# Reading a nanobody interface with arsenate reductase

The target was a bacterial arsenate reductase: MTVSILHNPRCSKSRATLALLDEHDVKVDVILYLEDTPSVDELKSIISKLGIEAHELIRFNESVAGDLGIKTTDERSQQEWIELMVNNPILIERPVVISSDKAAIGRPPENVLDII

The starting binder was a nanobody: EVQLVESGGGVVQPGGSLRLSCAASGFTFSENFMSWVRQAPGKGPEWVSSILKVRGQALYADSVKGRFTISRDNSKNTLYLQMNSLRPEDTALYYCARDPSSASHTYFDYSSQGTLVTVSS

Folding the sequences together gives this model.
């Protein structure tokens, strides 16, 4: 079984999730999303697999969010939120593990065990 | 006691090569994924590369991709970093680190003194 992970090596939960997948002998396609950011279409697909609204994937506590003046109370379209994350990938919550039909956020890391 | 001992650093001209080694003891080396982290003077730590335990998959920061190669020899409990086409910005103190496999051990575990790499003409 092969899954993808949106991975940030500086994030302890992202590293723990990757280690957990490795422990379960899961082949992982690692996407360093800060350097190799998903396209708008790819992120739409991920959000659909997660079963959440686009804004729920945003890290509003990032300094970039403050610089952009965005808040949790803002009303934007799904497309607008997705474009914001693609243009500012630090805003994307991590890690995200993606299988062919499912996705999970590794917070806590064990959440990803439900989709492998 | 967990010990990680880095070696192989030195002074090299731009475009040169060095091979770093990390000798590990005090834990089951083959059951841990391992990483290289570097710290340039006056900067915070920067992740360089990791090698996974089960499949041996290698991961690299974009800044070193294509120039550095991580490897491990489980029979010798040794981690390696082959560094080619070195640049002045690669100048740093290089550490190896054990990355624990459980959520309760999610921090990089042990970097010792490191080994200094200086790239200058």
């Amino acid at each position: 079984m092969t899954v993808s992970i949106l991975h940030n090596p500086r994030c302890s939960k992202s590293r723990a999730t990757l280690a957990l997948l490795d422990e379960h002998d899961v082949k992982v396609d690692v996407i360093l999303y800060l350097e190799d950011t998903p396209s708008v279409d790819e992120l739409k697909s991920i959000i659909s697999k997660l079963g959440i609204e686009a804004h729920e994937l945003i890290r509003f506590n990032e300094s970039v969010a403050g610089d952009l003046g965005i808040k949790t109370t803002d009303e934007r379209s799904q497309q607008e939120w997705i474009e914001l994350m693609v243009n500012n990938p630090i805003l994307i919550e991590r890690p995200v593990v993606i299988s062919s039909d499912k996705a999970a956020i590794g917070r806590p890391p064990e959440n990803v065990l439900d989709i492998i | 006691e967990v010990q990680l001992v880095e070696s192989g650093g030195g002074v090299v001209q731009p475009g040169g090569s060095l091979r770093l080694s990390c000798a590990a003891s005090g834990f089951t080396f083959s059951e841990n994924f391992m990483s290289w982290v570097r710290q340039a003077p006056g900067k915070g730590p920067e992740w360089v590369s990791s090698i996974l335990k089960v499949r041996g998959q290698a991961l690299y920061a974009d800044s070193v991709k294509g120039r550095f190669t991580i490897s491990r020899d489980n029979s010798k409990n040794t981690l390696y970093l082959q560094m080619n086409s070195l640049r002045p910005e690669d100048t740093a103190l290089y550490y190896c680190a054990r990355d624990p496999s459980s959520a309760s051990h999610t921090y990089f575990d042990y970097s010792s003194q490191g080994t200094l790499v200086t790239v200058s003409s």

The site centered on a target helix carrying R15, L18, A19, D22 and E23, and continued through a loop at D25 and V26 into a strand bearing K27, V28, V30 and L32. Numbering is sequential along each chain and does not follow an antibody scheme. All complexes were modeled, so both the contacts and the binding outcomes are predictions rather than measurements.

Each mutant carried a single swap in the binder and was compared with the running best, initially the starting nanobody.

## 1. L52D

With L52D in the binder, the complex was predicted to be far less stable. L52, in the binder's second hypervariable loop (CDR2), had rested against target L18 and D22. Aspartate left no reliable pose, perhaps because it put a negative charge beside both a hydrophobic residue and another acid.

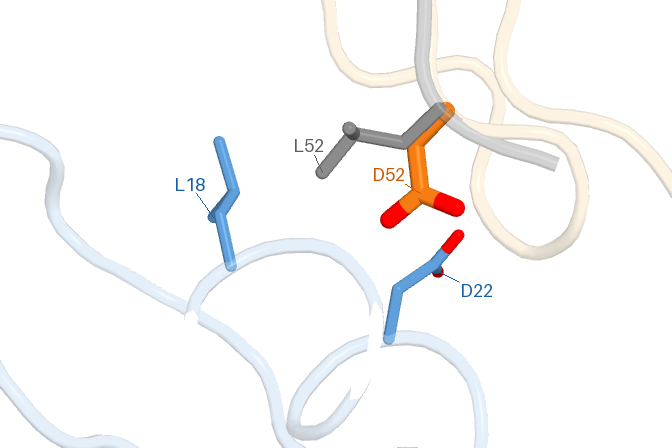
L52D laid onto the earlier pose, with the old side chain gray, the new one orange, and target L18 and D22 blue. Only one of the repeated predictions is pictured each time, with dashes for its possible hydrogen bonds; some don't hold up in repeat predictions, and the text doesn't count them.

## 2. L52N

The predicted outcome of L52N was a large loss of target engagement. Asparagine is neutral and close to leucine in size, yet this mutant could not be placed with confidence either. That suggested the patch by target L18 needed a nonpolar partner.

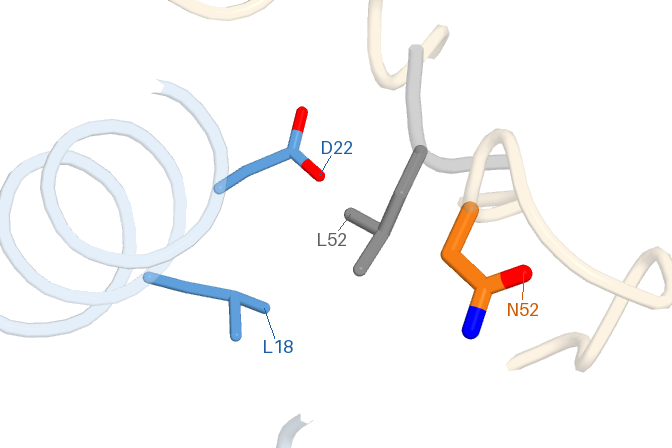
L52N beside target L18 and D22.

## 3. F108H

F108H was computed to favor binding and became part of the running best. In the binder's CDR3, F108 had only grazed target R15, whereas histidine packed against it. Binder S102 also gained a hydrogen bond to target E23. The smaller, more polar ring may have fitted better beside arginine.

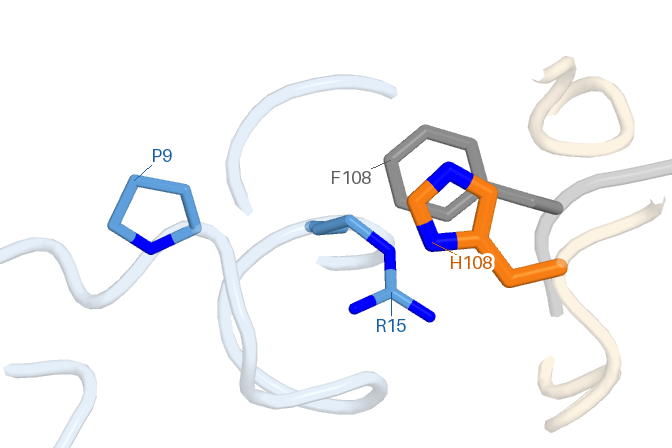
F108H with target P9 and R15.

## 4. H108D

Placed in the running best, H108D seemed strongly unfavorable to modeled binding. Aspartate might have paired with target R15, but it made no lasting contact, and binder S102 lost its hydrogen bonds to target E23. A ring able to reach R15 apparently mattered more here than opposite charge.

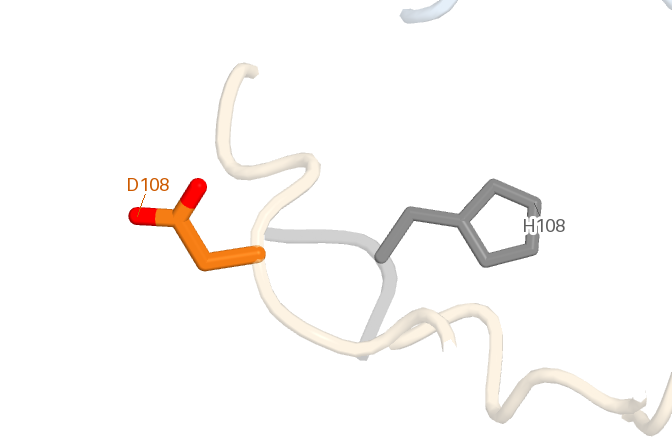
H108D with the old binder laid onto the new pose and no target residue near enough to draw.

## 5. R55H

Once the binder acquired R55H, the modeled complex was less stable. R55 in CDR2 had hydrogen-bonded to target D22 and D25 and formed a salt bridge with D25. Histidine kept only the packing on target K27, and binder K53 lost its salt bridge to target E23. Giving up polar contacts with nothing in return probably explained the decline.

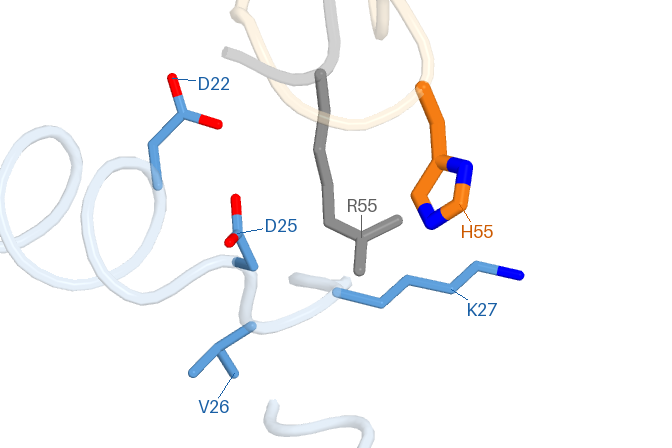
R55H near target D22, D25, V26 and K27.

## 6. L52K

For L52K, the computed result was a steep loss of engagement. Lysine could in principle have paired with target D22, but leucine's contacts with L18 and D22 gave way to an uncertain pose. Positive charge appeared no more welcome here than negative.

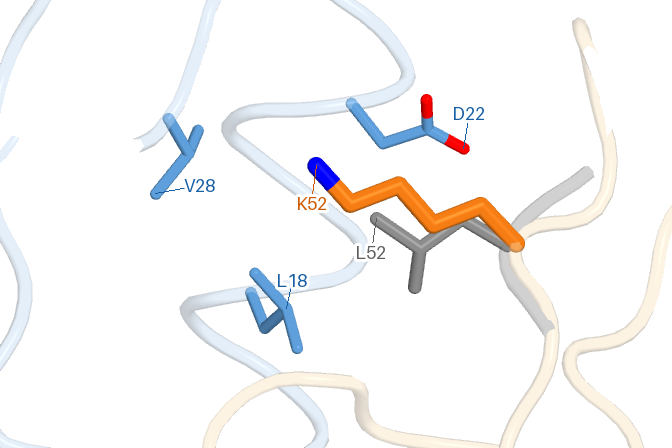
L52K laid onto the earlier pose, with target L18, D22 and V28.

## 7. V54E

V54E was predicted to be highly unfavorable for binding. V54 in CDR2 had leaned on target D22 and hydrogen-bonded to it through the backbone. Glutamate yielded no dependable pose, plausibly because the target's D22, E23 and D25 repelled it.

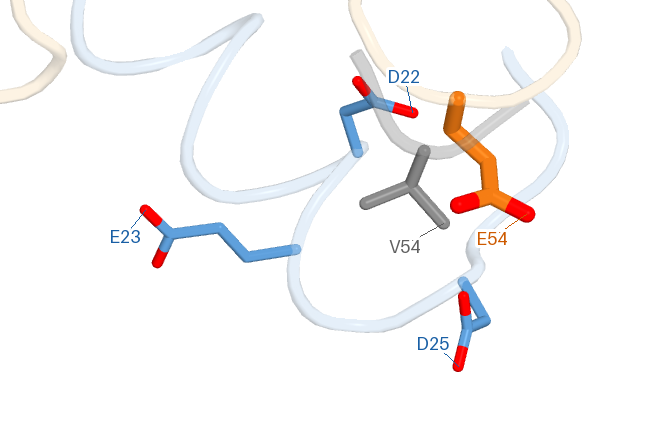
V54E beside target D22, E23 and D25.

## 8. L52Y

In the running best, L52Y appeared very damaging to predicted binding. Where leucine had fitted against target L18 and D22, tyrosine left the binder's placement unresolved. Its ring offers hydrophobic surface, but the side chain was probably too bulky or too polar at its tip.

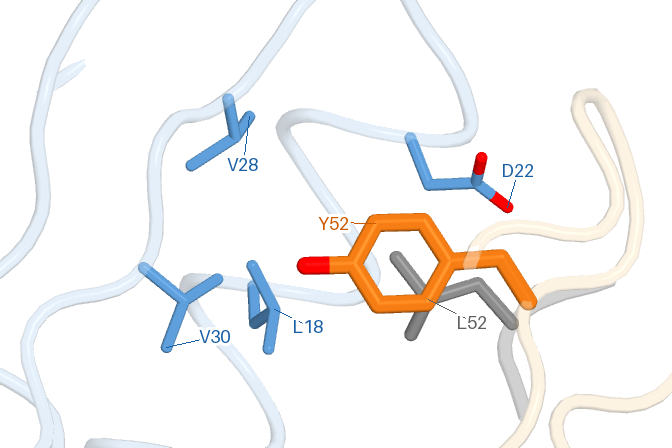
L52Y with target L18, D22, V28 and V30.

## 9. V54R

With V54R, the complex was expected to be less stable. Arginine kept valine's contacts with target D22 and added packing and a hydrogen bond at E23, while binder P100 gained contact with target A16. However, binder K53 lost its salt bridge to E23, so the neighboring positive side chains may have competed.

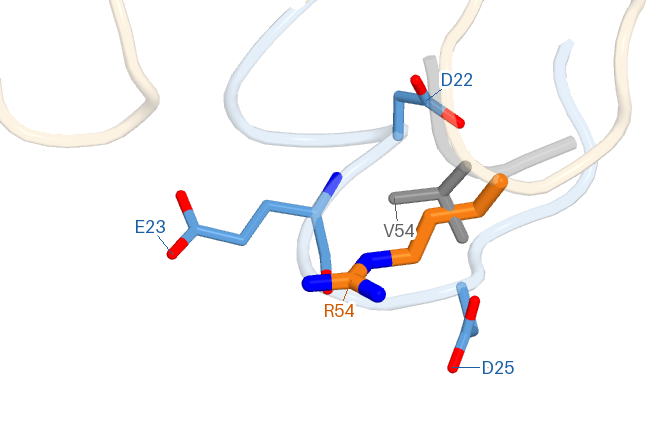
V54R near target D22, E23 and D25.

## 10. L59V

The modeled effect of L59V on engagement was a loss. At this binder position, just past CDR2, both side chains packed against target V30, so the contacts did not explain the difference. The shorter valine may have filled the space less well.

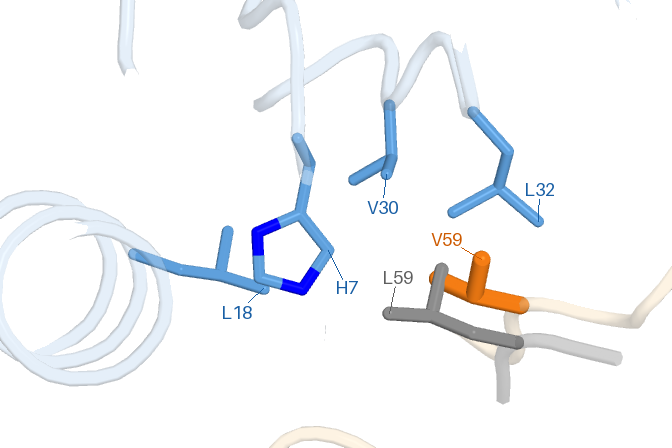
L59V with target H7, L18, V30 and L32.

## 11. S102E

S102E was unfavorable for computed binding. Serine in CDR3 had touched target L20 and hydrogen-bonded to E23 through both backbone and side chain. Glutamate held none of these contacts, probably because it replaced a small hydrogen-bond donor with an acid that E23 would repel.

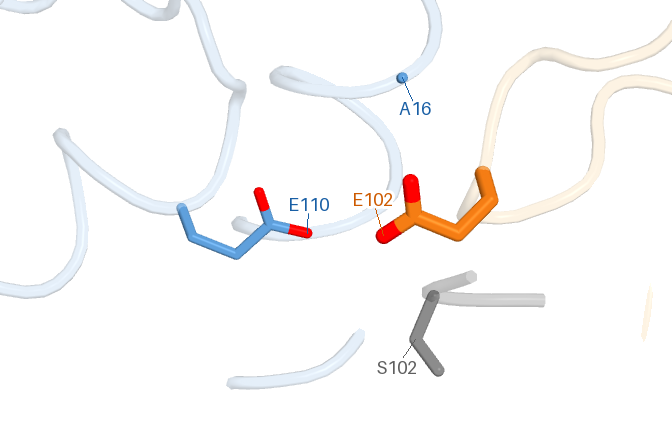
S102E with the old binder laid onto the new pose, showing target A16 and E110.

## 12. R55E

Introduced into the running best, R55E looked strongly favorable to predicted binding and was carried forward. Glutamate gave up arginine's bonds to target D22 and D25 and formed a salt bridge with target K27. The pose shifted, and binder K53 traded its E23 salt bridge for hydrogen bonds to the target backbone at D22 and E23. Facing K27 with an opposite charge likely helped, although the shift may also have contributed.

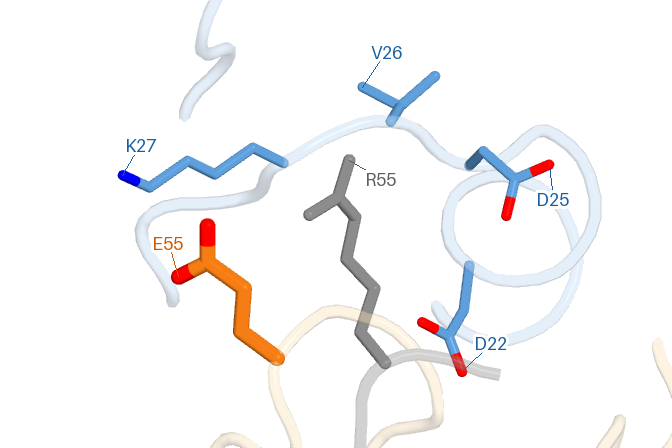
R55E beside target D22, D25, V26 and K27.

## 13. V54A

When the binder took on V54A, the predicted complex became far less stable. By now, valine lay against target D22, D25, V26 and K27. Alanine kept no persistent contact, and binder E55 lost its salt bridge to K27. Valine's branched side chain may have braced the loop against the target.

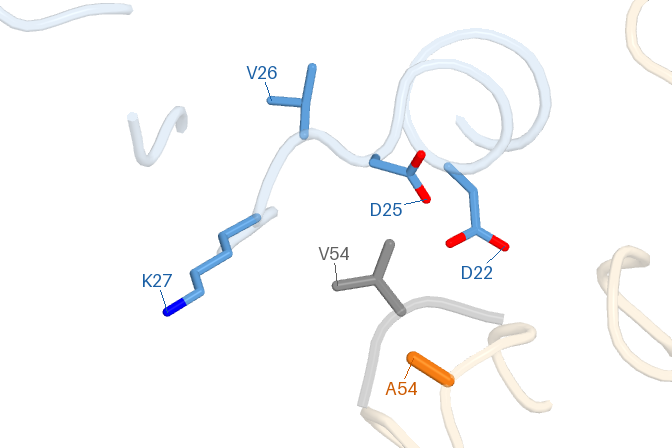
V54A with target D22, D25, V26 and K27.

## 14. V54R

The outcome of V54R, this time alongside E55, was a large predicted loss. Arginine merely brushed the target residues that valine had packed against, and binder K53 lost its hydrogen bond to target E23. A new backbone hydrogen bond from binder T106 to target R15 evidently did not compensate.

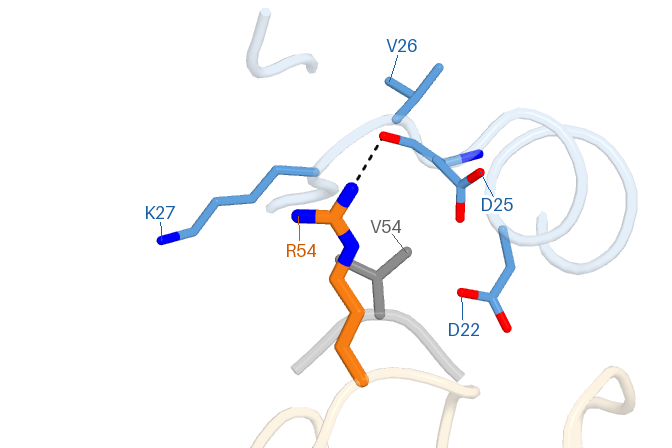
V54R beside target D22, D25, V26 and K27.

## 15. D99L

D99L was computed to be very unfavorable for binding. Leucine in CDR3 still packed on target R15 but could not keep aspartate's salt bridge. Binder W47 and Q57 also lost contacts with the target strand, though binder K65 gained a salt bridge to target E35. The charge pair with R15 probably helped anchor the pose.

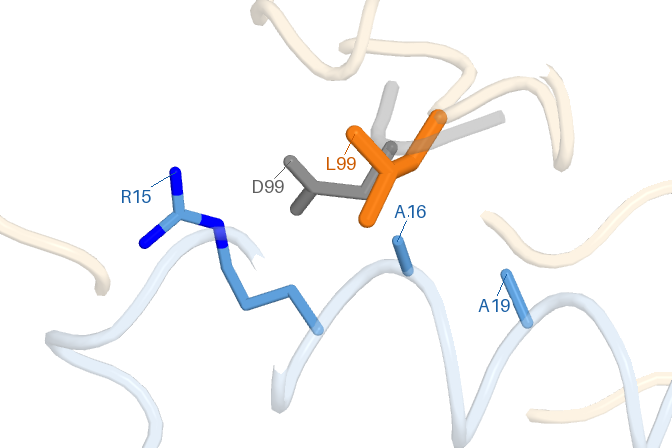
D99L near target R15, A16 and A19.

## 16. P100T

Added to the running best, P100T seemed favorable to modeled binding and was kept. Proline in CDR3 had skimmed target A19, and threonine only skimmed A16, A19 and E23, while binder S101 lost its packing on A19. These contacts did not explain the gain, though removing proline's rigid ring may have let the loop settle.

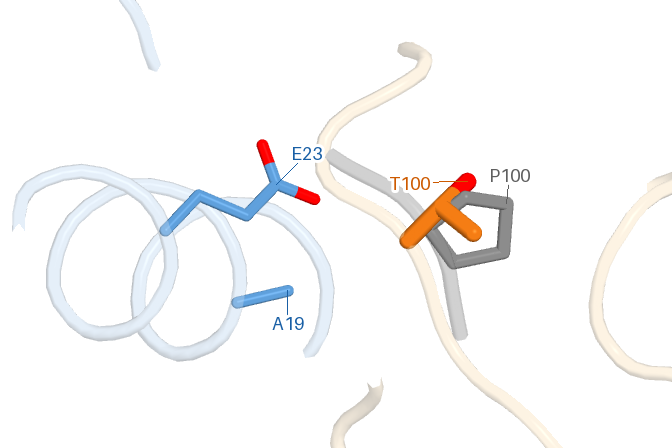
P100T with target A19 and E23.

## 17. L59I

With L59I, the complex was predicted to be about as stable as before, and the running best kept leucine. Isoleucine preserved the packing on target V30, and binder Y107 gained contact with target P9. Set beside L59V, this suggested that size mattered more than branching.

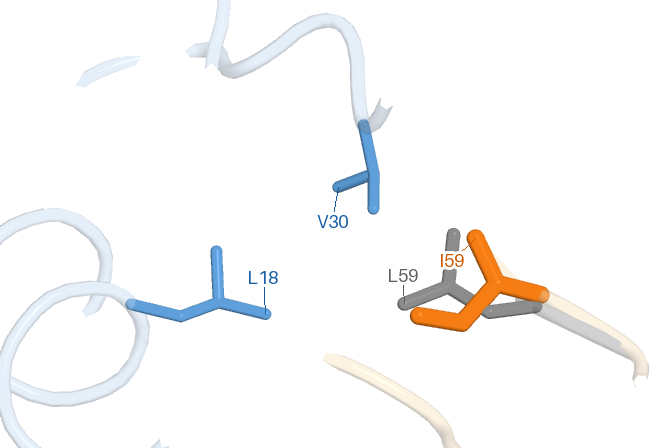
L59I beside target L18 and V30.

## 18. V54R

For V54R in the binder carrying T100, the computed outcome was a loss of engagement. Valine's broad packing dwindled to glancing contact with target D22 and K27, and binder E55 lost its salt bridge to K27. Arginine was probably a poor fit for the space valine had occupied.

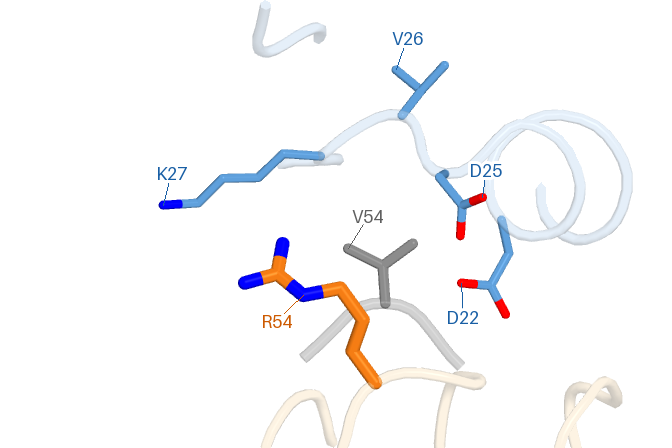
V54R with target D22, D25, V26 and K27.

## 19. V54Y

In the running best, V54Y appeared unfavorable to predicted binding. Tyrosine kept neither valine's backbone hydrogen bond to target D22 nor its packing, and binder E55 stopped packing on target K27. The ring may have been too large to sit there.

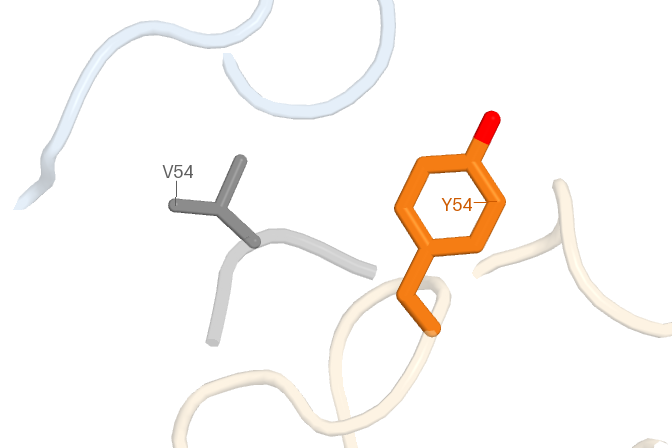
V54Y with the old binder laid onto the new pose and no target residue near enough to draw.

## What this target wants from a binder

The best design overall combined F108H, R55E and P100T: EVQLVESGGGVVQPGGSLRLSCAASGFTFSENFMSWVRQAPGKGPEWVSSILKVEGQALYADSVKGRFTISRDNSKNTLYLQMNSLRPEDTALYYCARDTSSASHTYHDYSSQGTLVTVSS

It ranked far above the start in predicted binding, and its interface was modeled with confidence.

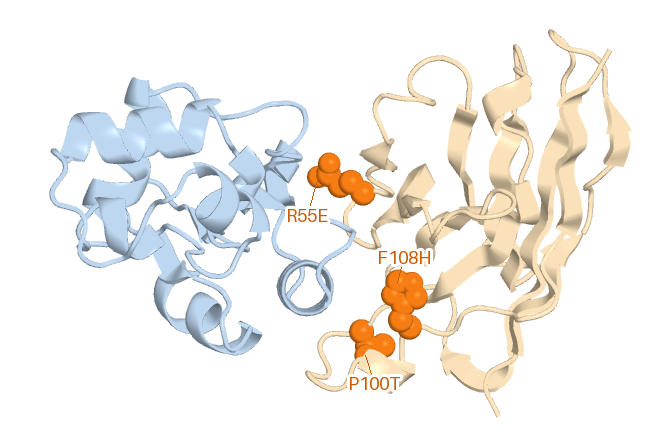
The whole final complex, with the target pale blue, the binder pale orange and the side chains changed by R55E, P100T and F108H as orange spheres.

The predictions favored aliphatic side chains of closely matched size at three binder positions: leucine at 52 against target L18 and D22, valine at 54 against D22 and D25 through K27, and leucine or isoleucine at 59 against V30. Binder F33, W47, K53 and Q57 also contacted the target but were never varied.

Around that packing, the models preferred specific polar partners: an acid at binder 55 for target K27, and aspartate at 99 with histidine at 108 for target R15. Threonine was preferred to proline at 100. A CDR3 serine met target L20 and E23, a role held earlier by S102 and finally by S101.

The predictions argued against charged, polar or bulky aromatic residues at binder 52, and against shrinking, enlarging or charging 54. They also disfavored histidine at 55, shortening 59, removing the charge at 99, and placing acids at 102 or 108.